Engineer: The target is the GAF domain of the sensor protein LytS from Bacillus subtilis: LNENSCKSVAAIIHKLTGTDAVSLTDKEKILAHVGAGMDHHIPSKSLITGLSKKVIKTGHIMKAISQEEIECTHAECPLHAAIVLPLTSNGNTIGTLKMYFKSPAGLSQVEEELAEGLAMLFSTQL

The starting nanobody is: QVQLVESGGGVVQPGRSLRLSCAASGFTSNLLLMGWYRQAPGKQRELVARIIVPFDYINYADSVKGRFTISRDNSKNTMYLQMNSLKPEDTAVYYCAALFLLGGILYEEHWGQGTQVTVSS

A model of the two together, with the target as the first chain:
């Protein structure tokens, strides 16, 4: 995974889904972030959250419905919900795809099957 | 170069139907999204309906669910929007849009010029 490829894929997914923000990570840090929260979700500087670590470890989709569950410590972060998916290559999780919303109501805009399909499609592109 | 051309707009009475067409020309491989958007005077452009093509995943705006149906005819590179039970608030310019993945992870977004739909007594 590299930052330029991740930035492009994040932009495409952001356009396709209309979510408030999209992030791609490896196993350690954010590689790209598009949308709301760009001022404190910094590629190559911001480390992955505990939620992302759980998704990497388990290989299972997880959702967050509050800023506390997202684990963002920025006091005025506009992002209050997320769906986090594993990115897999050859059966191994190499990172995560994260789609964010300003409110938990936004989670209904992206069904799990669509989110899984997007993760799978772009895992083969990365 | 990819071009999108809308047609089928017009003036109709409330409760009637229209069918919009969007003909695509040019190279269309790696199509990710096709959709209809609309813009009423003084308002921001809004999504009406879209297809995320690799998954055949269709979204509708809440305001049109149950009344509008989006579809494609792959043999003609044409997308349709069937608009039933039209209301005055559906009055807008309707735009066709498409997003293509160019080799690797590059992409292009294309828009048509728009077709006017007016619903009035």
């Amino acid at each position: 995974l590299n930052e330029n490829s991740c930035k492009s894929v994040a932009a495409i997914i952001h356009k396709l889904t209309g979510t408030d923000a999209v992030s791609l990570t490896d196993k350690e840090k954010i590689l790209a972030h598009v949308g709301a929260g760009m001022d404190h979700h910094i590629p190559s500087k911001s480390l992955i959250t505990g939620l992302s670590k759980k998704v990497i470890k388990t290989g299972h989709i997880m959702k967050a419905i509050s800023q506390e569950e997202i684990e963002c410590t920025h006091a005025e972060c506009p992002l209050h919900a997320a769906i986090v998916l594993p990115l897999t290559s050859n059966g191994n999780t190499i990172g995560t795809l994260k789609m964010y919303f300003k409110s938990p109501a936004g989670l209904s805009q992206v069904e799990e099957e669509l989110a899984e399909g997007l993760a799978m499609l772009f895992s083969t592109q990365l | 170069q990819v071009q999108l051309v809308e047609s089928g707009g017009g003036v109709v009475q409330p409760g009637r139907s229209l069918r919009l067409s969007c003909a695509a020309s040019g190279f269309t491989s790696n199509l990710l999204l096709m959709g209809w958007y609309r813009q009423a005077p003084g308002k921001q452009r809004e999504l009406v309906a879209r297809i995320i093509v690799p998954f055949d995943y269709i979204n509708y705006a809440d305001s049109v669910k149950g009344r509008f149906t989006i579809s494609r005819d792959n043999s003609k590179n044409t997308m349709y929007l069937q608009m039933n039970s039209l209301k005055p608030e559906d009055t807008a310019v309707y735009y066709c849009a498409a997003l293509f993945l160019l080799g690797g992870i590059l992409y292009e977004e294309h828009w048509g010029q728009g077709t006017q739909v007016t619903v009035s007594s």

How does it sit on the target?

Analyst: All structures and outcomes here are computed, and only experiments could confirm them. Numbering runs sequentially along each chain, with no antibody scheme.

In the binder's CDR2 loop, Ile52, Phe55 and Tyr57 gather around target Leu114, while Arg50 hydrogen-bonds to the target backbone at Leu16 and Thr17. CDR1's Leu33 touches target Leu16. CDR3 follows the target helix from Ser5 to Lys15, where binder Glu109 makes a salt bridge.

Engineer: Is Ile52Phe + Tyr57Leu + Leu99Asp + Ile105Asp likely to hurt the interaction?

Analyst: Yes, it is predicted to hurt. No reliable pose emerges. Binder Leu99 lay against target Lys15, and Ile105 against target Ser5, Ser8 and Val9. Burying aspartates could be costly, as could reshaping the contact with target Leu114, but no single mutation can be blamed.

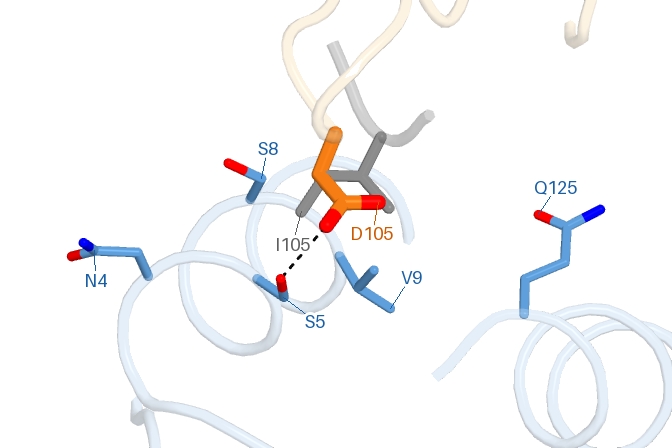
Ile105Asp, old side chain gray and new orange, with target residues including Ser5, Ser8 and Val9 in blue. Only one of the repeated predictions is pictured each time, with dashes for its possible hydrogen bonds; the text goes by what most predictions agree on, which may be fewer bonds.

Engineer: Is the binder improved by Phe55Leu?

Analyst: It appears not; predicted binding hardly changes, so the starting design stays. Leucine keeps the ring's contacts with target Gly117 and Leu118 but loses Leu114, while binder Pro54 picks up target Leu121. A smaller hydrophobic side chain seems sufficient.

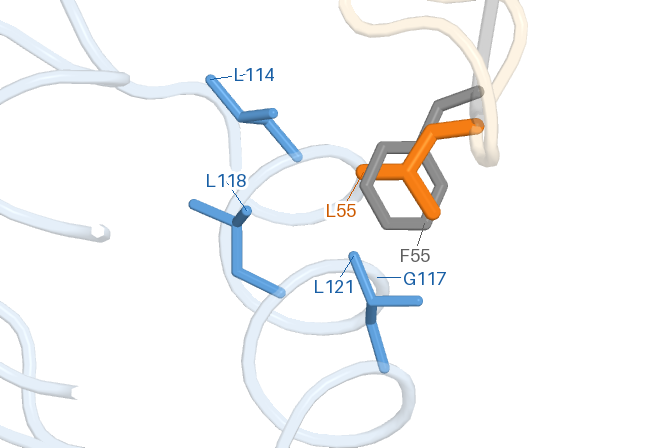
Phe55Leu beside target Leu114, Gly117, Leu118 and Leu121.

Engineer: Good or bad for binding: Phe55Ser?

Analyst: Bad, by prediction. The binder can no longer be placed with confidence. Serine is probably too small and polar to cover the greasy surface around target Leu118, as phenylalanine and leucine do.

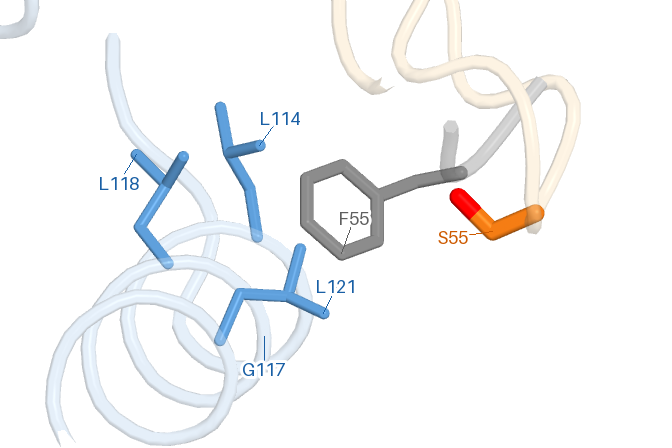
Phe55Ser with target Leu114, Gly117, Leu118 and Leu121.

Engineer: Is Tyr107Glu better, worse or the same as the best design so far?

Analyst: Better in the predictions, and it is carried forward. Tyrosine rested on target Ile12 and Lys15, whereas glutamate finds no lasting partner. The binder shifts: its Pro54 meets target Leu121, its Leu101 meets target Phe122, and its Tyr57 hydrogen-bonds to target Glu111, though some other packing is lost. The benefit may come from that repositioning.

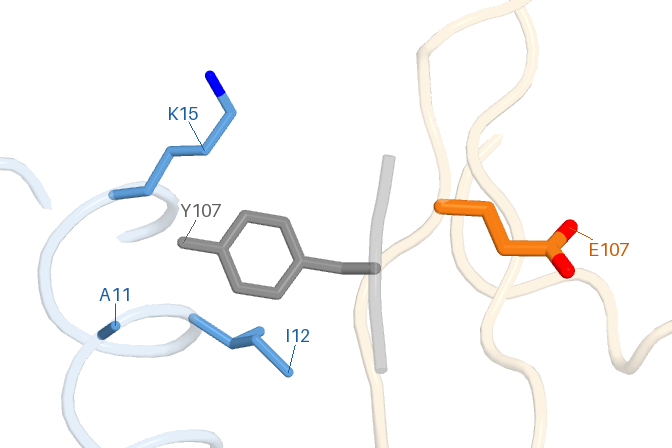
Tyr107Glu near target Ala11, Ile12 and Lys15.

Engineer: Would one anticipate weaker binding from Leu106Val?

Analyst: No, better binding is expected, and the mutation is kept. Leucine touched target Ile12, and the shorter valine has no consistent contact. However, binder Ile105 now reaches target Ser5 and Val9, and binder Glu107 reaches target Ile12. Valine may help its neighbours settle in this pose.

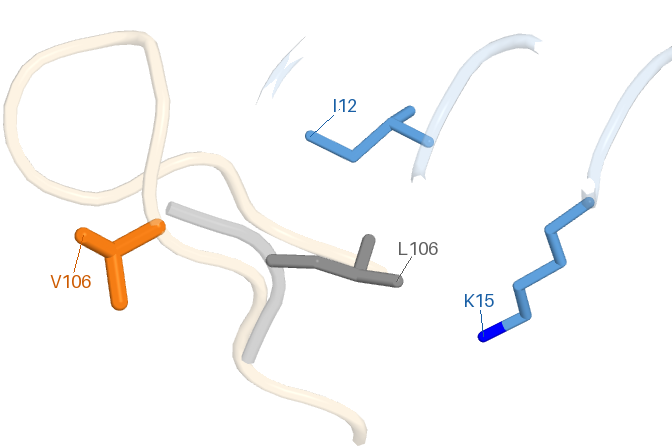
Leu106Val near target Ile12 and Lys15.

Engineer: Is Leu32Trp + Leu33Gly + Arg50Ile + Phe55Leu likely to hurt?

Analyst: No, it is predicted to help, and this becomes the best design so far. Where binder Leu32 only grazed the target, tryptophan lies against its Ile12, Leu121, Phe122 and Gln125. Binder Ile50 replaces arginine's backbone hydrogen bond to target Leu16 with hydrophobic packing. The binder's position 33 stays marginal, and its Leu55 covers target Gly117, Leu118 and Leu121.

The pose shifts too, bringing framework Tyr37 to the backbone of target Lys15 and framework Leu47 to target Gly18. This variant alone cannot divide the credit among the mutations.

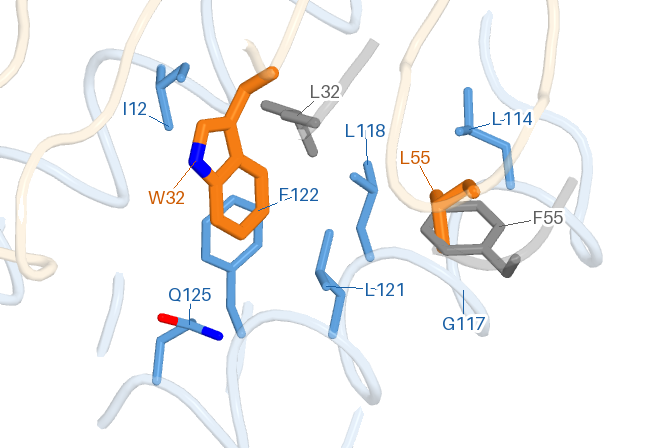
Phe55Leu and Leu32Trp with target residues including Ile12, Leu118, Leu121 and Phe122.

Engineer: Does Leu101Tyr improve the binder?

Analyst: Apparently not; modelled binding is about the same, so leucine stays. Tyrosine keeps target Ser8 and reaches Val9, Phe122 and Gln125, but both it and binder Trp32 lose target Ile12. The gains and losses may cancel.

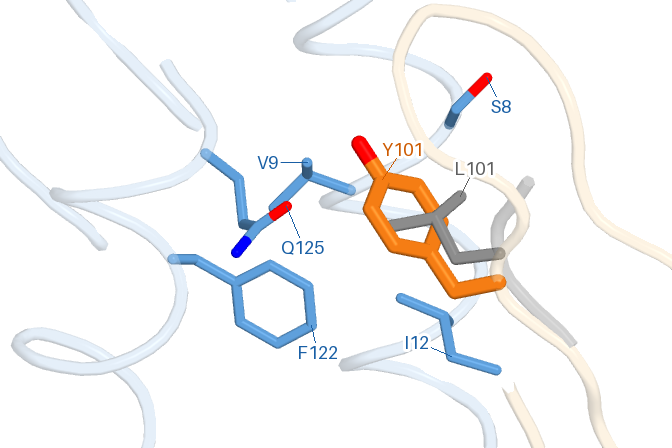
Leu101Tyr among target Ser8, Val9, Ile12, Phe122 and Gln125.

Engineer: Good or bad: Val106Leu?

Analyst: Neither, as computed, and valine stays. Both side chains only brush target Ser8. Binder Trp32 loses target Ile12, and binder Asp62 loses target Ser108 and Gln109, without evident cost. Valine's earlier advantage may have depended on the earlier pose.

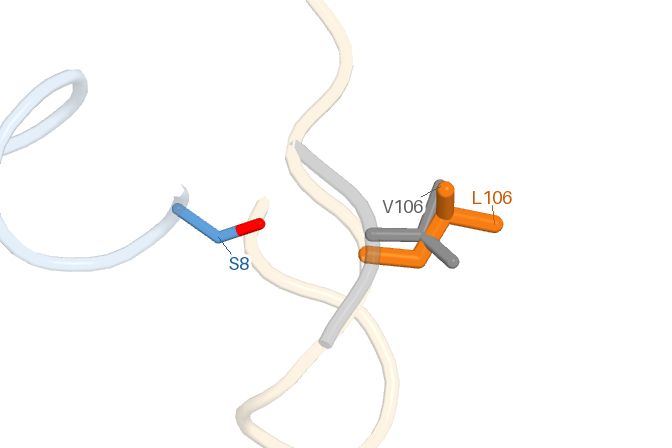
Val106Leu beside target Ser8.

Engineer: Is Ile50Arg better, worse or the same?

Analyst: Far worse, by prediction. Isoleucine sat against target Leu16, and restoring arginine leaves no dependable pose. The starting design accommodated arginine, but the shifted arrangement seems to need a compact hydrophobic residue here.

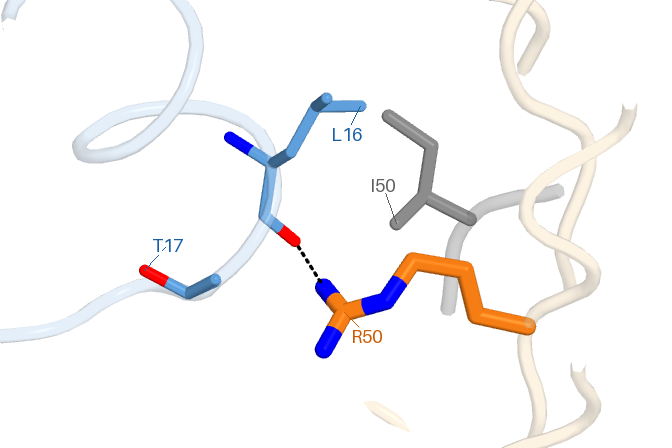
Ile50Arg with target Leu16 and Thr17.

Engineer: Would one expect Val106Pro to bind less well?

Analyst: Yes, weaker binding is expected. Proline, like valine, merely skims target Ser8. Binder Ile105 gains packing, but binder Trp32 loses target Ile12 and binder Leu99 loses target Lys15. Proline restricts the backbone, so it may distort the loop.

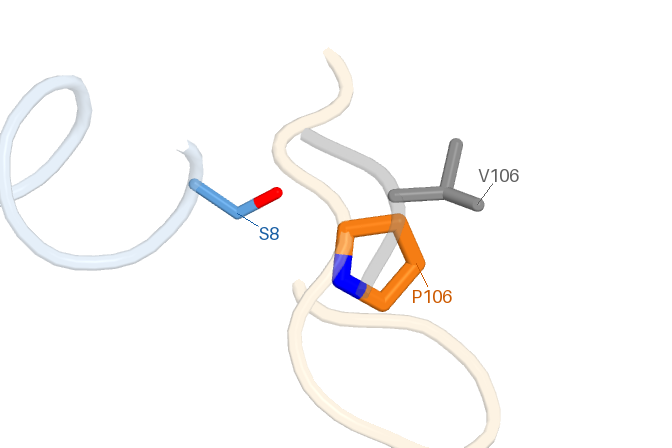
Val106Pro beside target Ser8.

Engineer: Is Leu101Asn likely to hurt the interaction?

Analyst: Yes, the prediction is that it hurts. Leucine pressed against target Ser8 and Ile12, which asparagine scarcely reaches. The hydrogen bonding to target Ser8 also passes from binder Ile105 to Val106 and Glu107. Since tyrosine is tolerated, this position probably needs a substantial nonpolar surface.

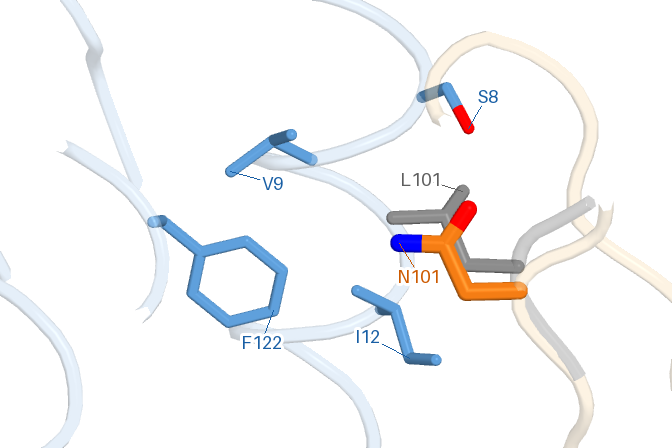
Leu101Asn with target Ser8, Val9, Ile12 and Phe122.

Engineer: Is the binder improved by Glu107Val?

Analyst: It appears not; predicted binding is similar, and glutamate stays. In the current pose, glutamate touches target Ser8 and Ala11 and forms a salt bridge with Lys15. Valine retains only the Ser8 contact, suggesting that this salt bridge brings little net benefit.

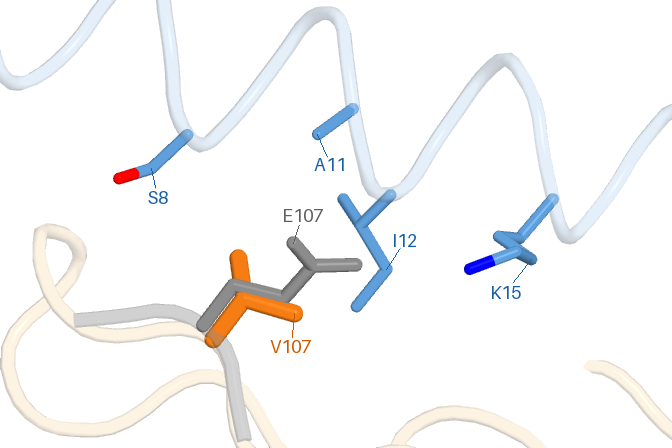
Glu107Val near target Ser8, Ala11, Ile12 and Lys15.

Engineer: Good or bad for binding: Tyr57Trp?

Analyst: Bad, with a large predicted loss. Tyrosine lay against target Glu113 and Leu114, and with tryptophan no convincing pose is found. The larger ring may not fit beside that helix, though there are no trustworthy new contacts to show it.

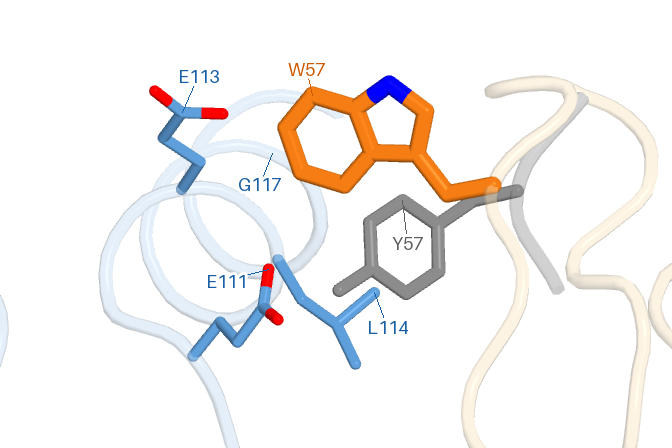
Tyr57Trp with target Glu111, Glu113, Leu114 and Gly117.

Engineer: Is Trp32Glu better, worse or the same as the best design so far?

Analyst: Far worse, as modelled. The binder's placement becomes uncertain. Tryptophan spanned the target helices, from Ile12 to Leu121, Phe122 and Gln125. Glutamate lacks that broad ring and would bring a charge to a mostly hydrophobic patch, which plausibly explains the loss.

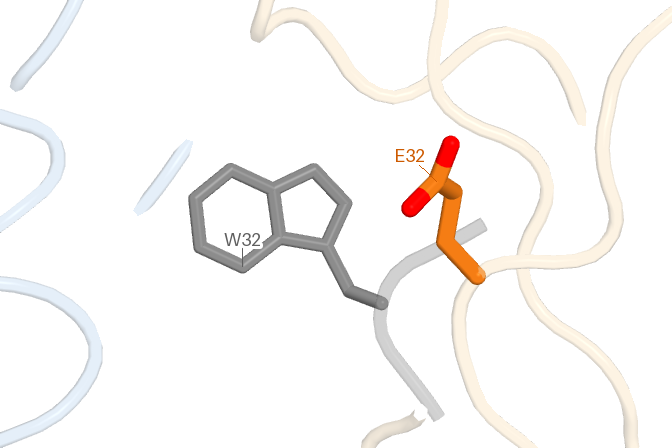
Trp32Glu, with the old binder laid onto the new pose and no target residue close enough to draw.

Engineer: Would one anticipate weaker binding from Trp32Tyr + Ile50Met + Leu55Ser + Gly104Gln?

Analyst: Yes, much weaker binding is predicted. No credible pose remains. The mutations alter the packing against target Phe122, Leu16 and Leu118 together, and replace a flexible glycine lying near target Ser5, Ser8 and Val9. Serine at binder position 55 was unfavorable before, but its share here is unknown.

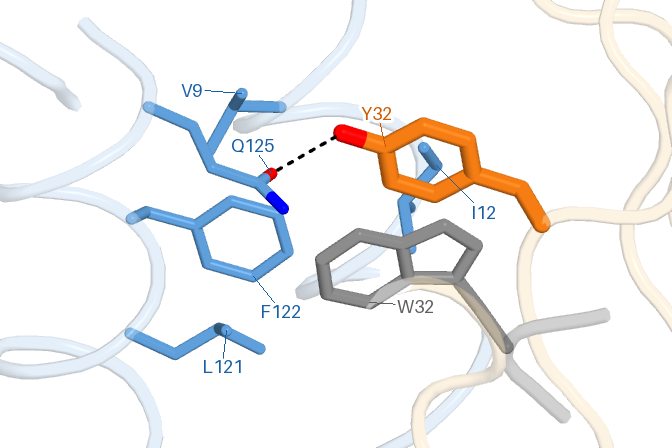
Trp32Tyr with target Val9, Ile12, Leu121, Phe122 and Gln125.

Engineer: Is Leu55Tyr likely to hurt?

Analyst: Yes, it is expected to hurt badly. Leucine fitted against target Gly117, Leu118 and Leu121, while tyrosine gives no reliable pose. Phenylalanine served in earlier designs, so the trouble may be the added hydroxyl, or less room for a ring since the binder shifted.

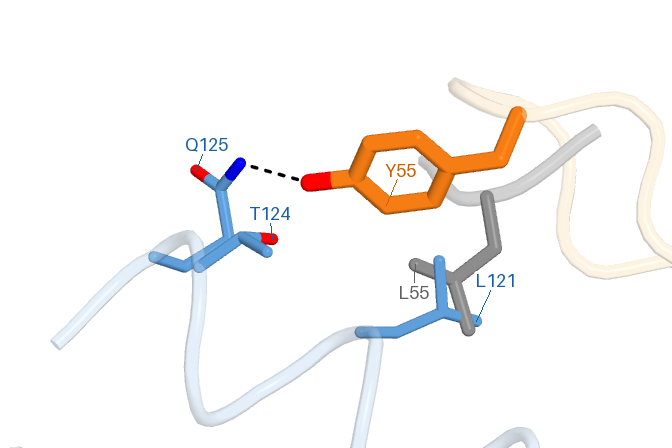
Leu55Tyr, with the old binder laid onto the new pose, near target Leu121, Thr124 and Gln125.

Engineer: Is the binder improved by Glu107Tyr?

Analyst: It appears so; predicted binding improves, and tyrosine is kept. It gives up the salt bridge to target Lys15, retains Ser8 and Ala11, and adds Ile12, which valine did not reach. This reverses an earlier favorable mutation, so the best residue here probably depends on the pose and the surrounding sequence.

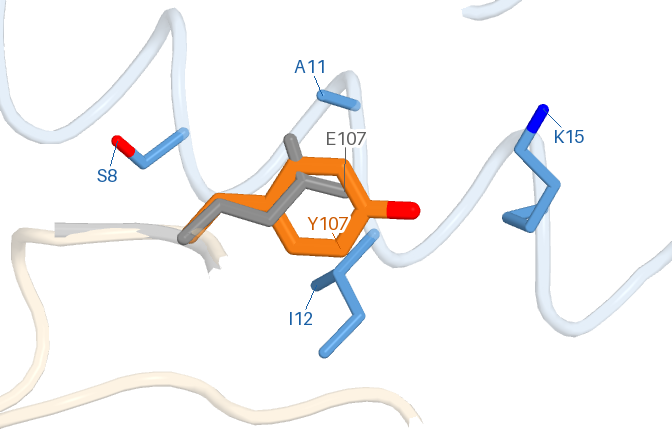
Glu107Tyr beside target Ser8, Ala11, Ile12 and Lys15.

Engineer: Which design is best overall?

Analyst: The one carrying Leu32Trp + Leu33Gly + Arg50Ile + Phe55Leu + Leu106Val. It is predicted to bind far better than the start, with a confidently modelled interface: QVQLVESGGGVVQPGRSLRLSCAASGFTSNLWGMGWYRQAPGKQRELVAIIIVPLDYINYADSVKGRFTISRDNSKNTMYLQMNSLKPEDTAVYYCAALFLLGGIVYEEHWGQGTQVTVSS

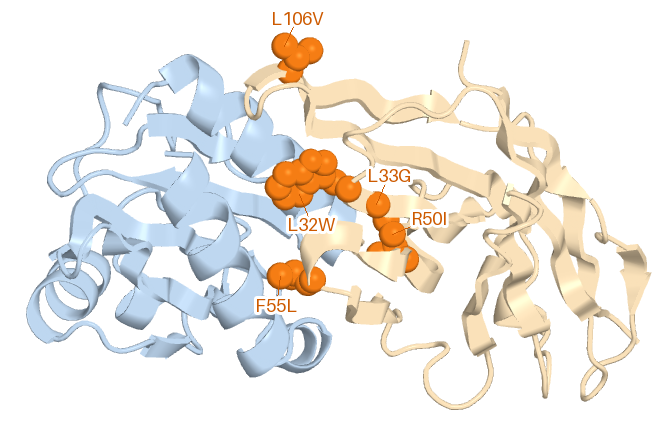
The final complex, target pale blue and binder pale orange, with side chains that differ from the start as orange spheres.

Engineer: What does this target want from a binder?

Analyst: The predictions favor hydrophobic coverage of its helices. On the binder, that means a broad aromatic Trp32 bridging target Ile12 and Phe122, a compact Ile50 on target Leu16, Leu55 on target Gly117, Leu118 and Leu121, and Tyr57 against target Glu113 and Leu114. In CDR3, they favor leucine or tyrosine at 101 and, in this pose, tyrosine at 107.

Polar contacts accompany that core: binder Tyr37 and Asn59 hydrogen-bond to the target backbone from Lys15 to Thr17, binder Glu109 pairs with target Lys15, and binder Lys65 with target Glu111. No variant tests these individually.

In the final pose, the predictions argue against glutamate at binder position 32, arginine at 50, tyrosine at 55, tryptophan at 57, asparagine at 101 and proline at 106. Serine at 55 is disfavored even in the starting design. Both polarity and extra bulk can be costly in the core, so they favor largely nonpolar side chains sized to each patch.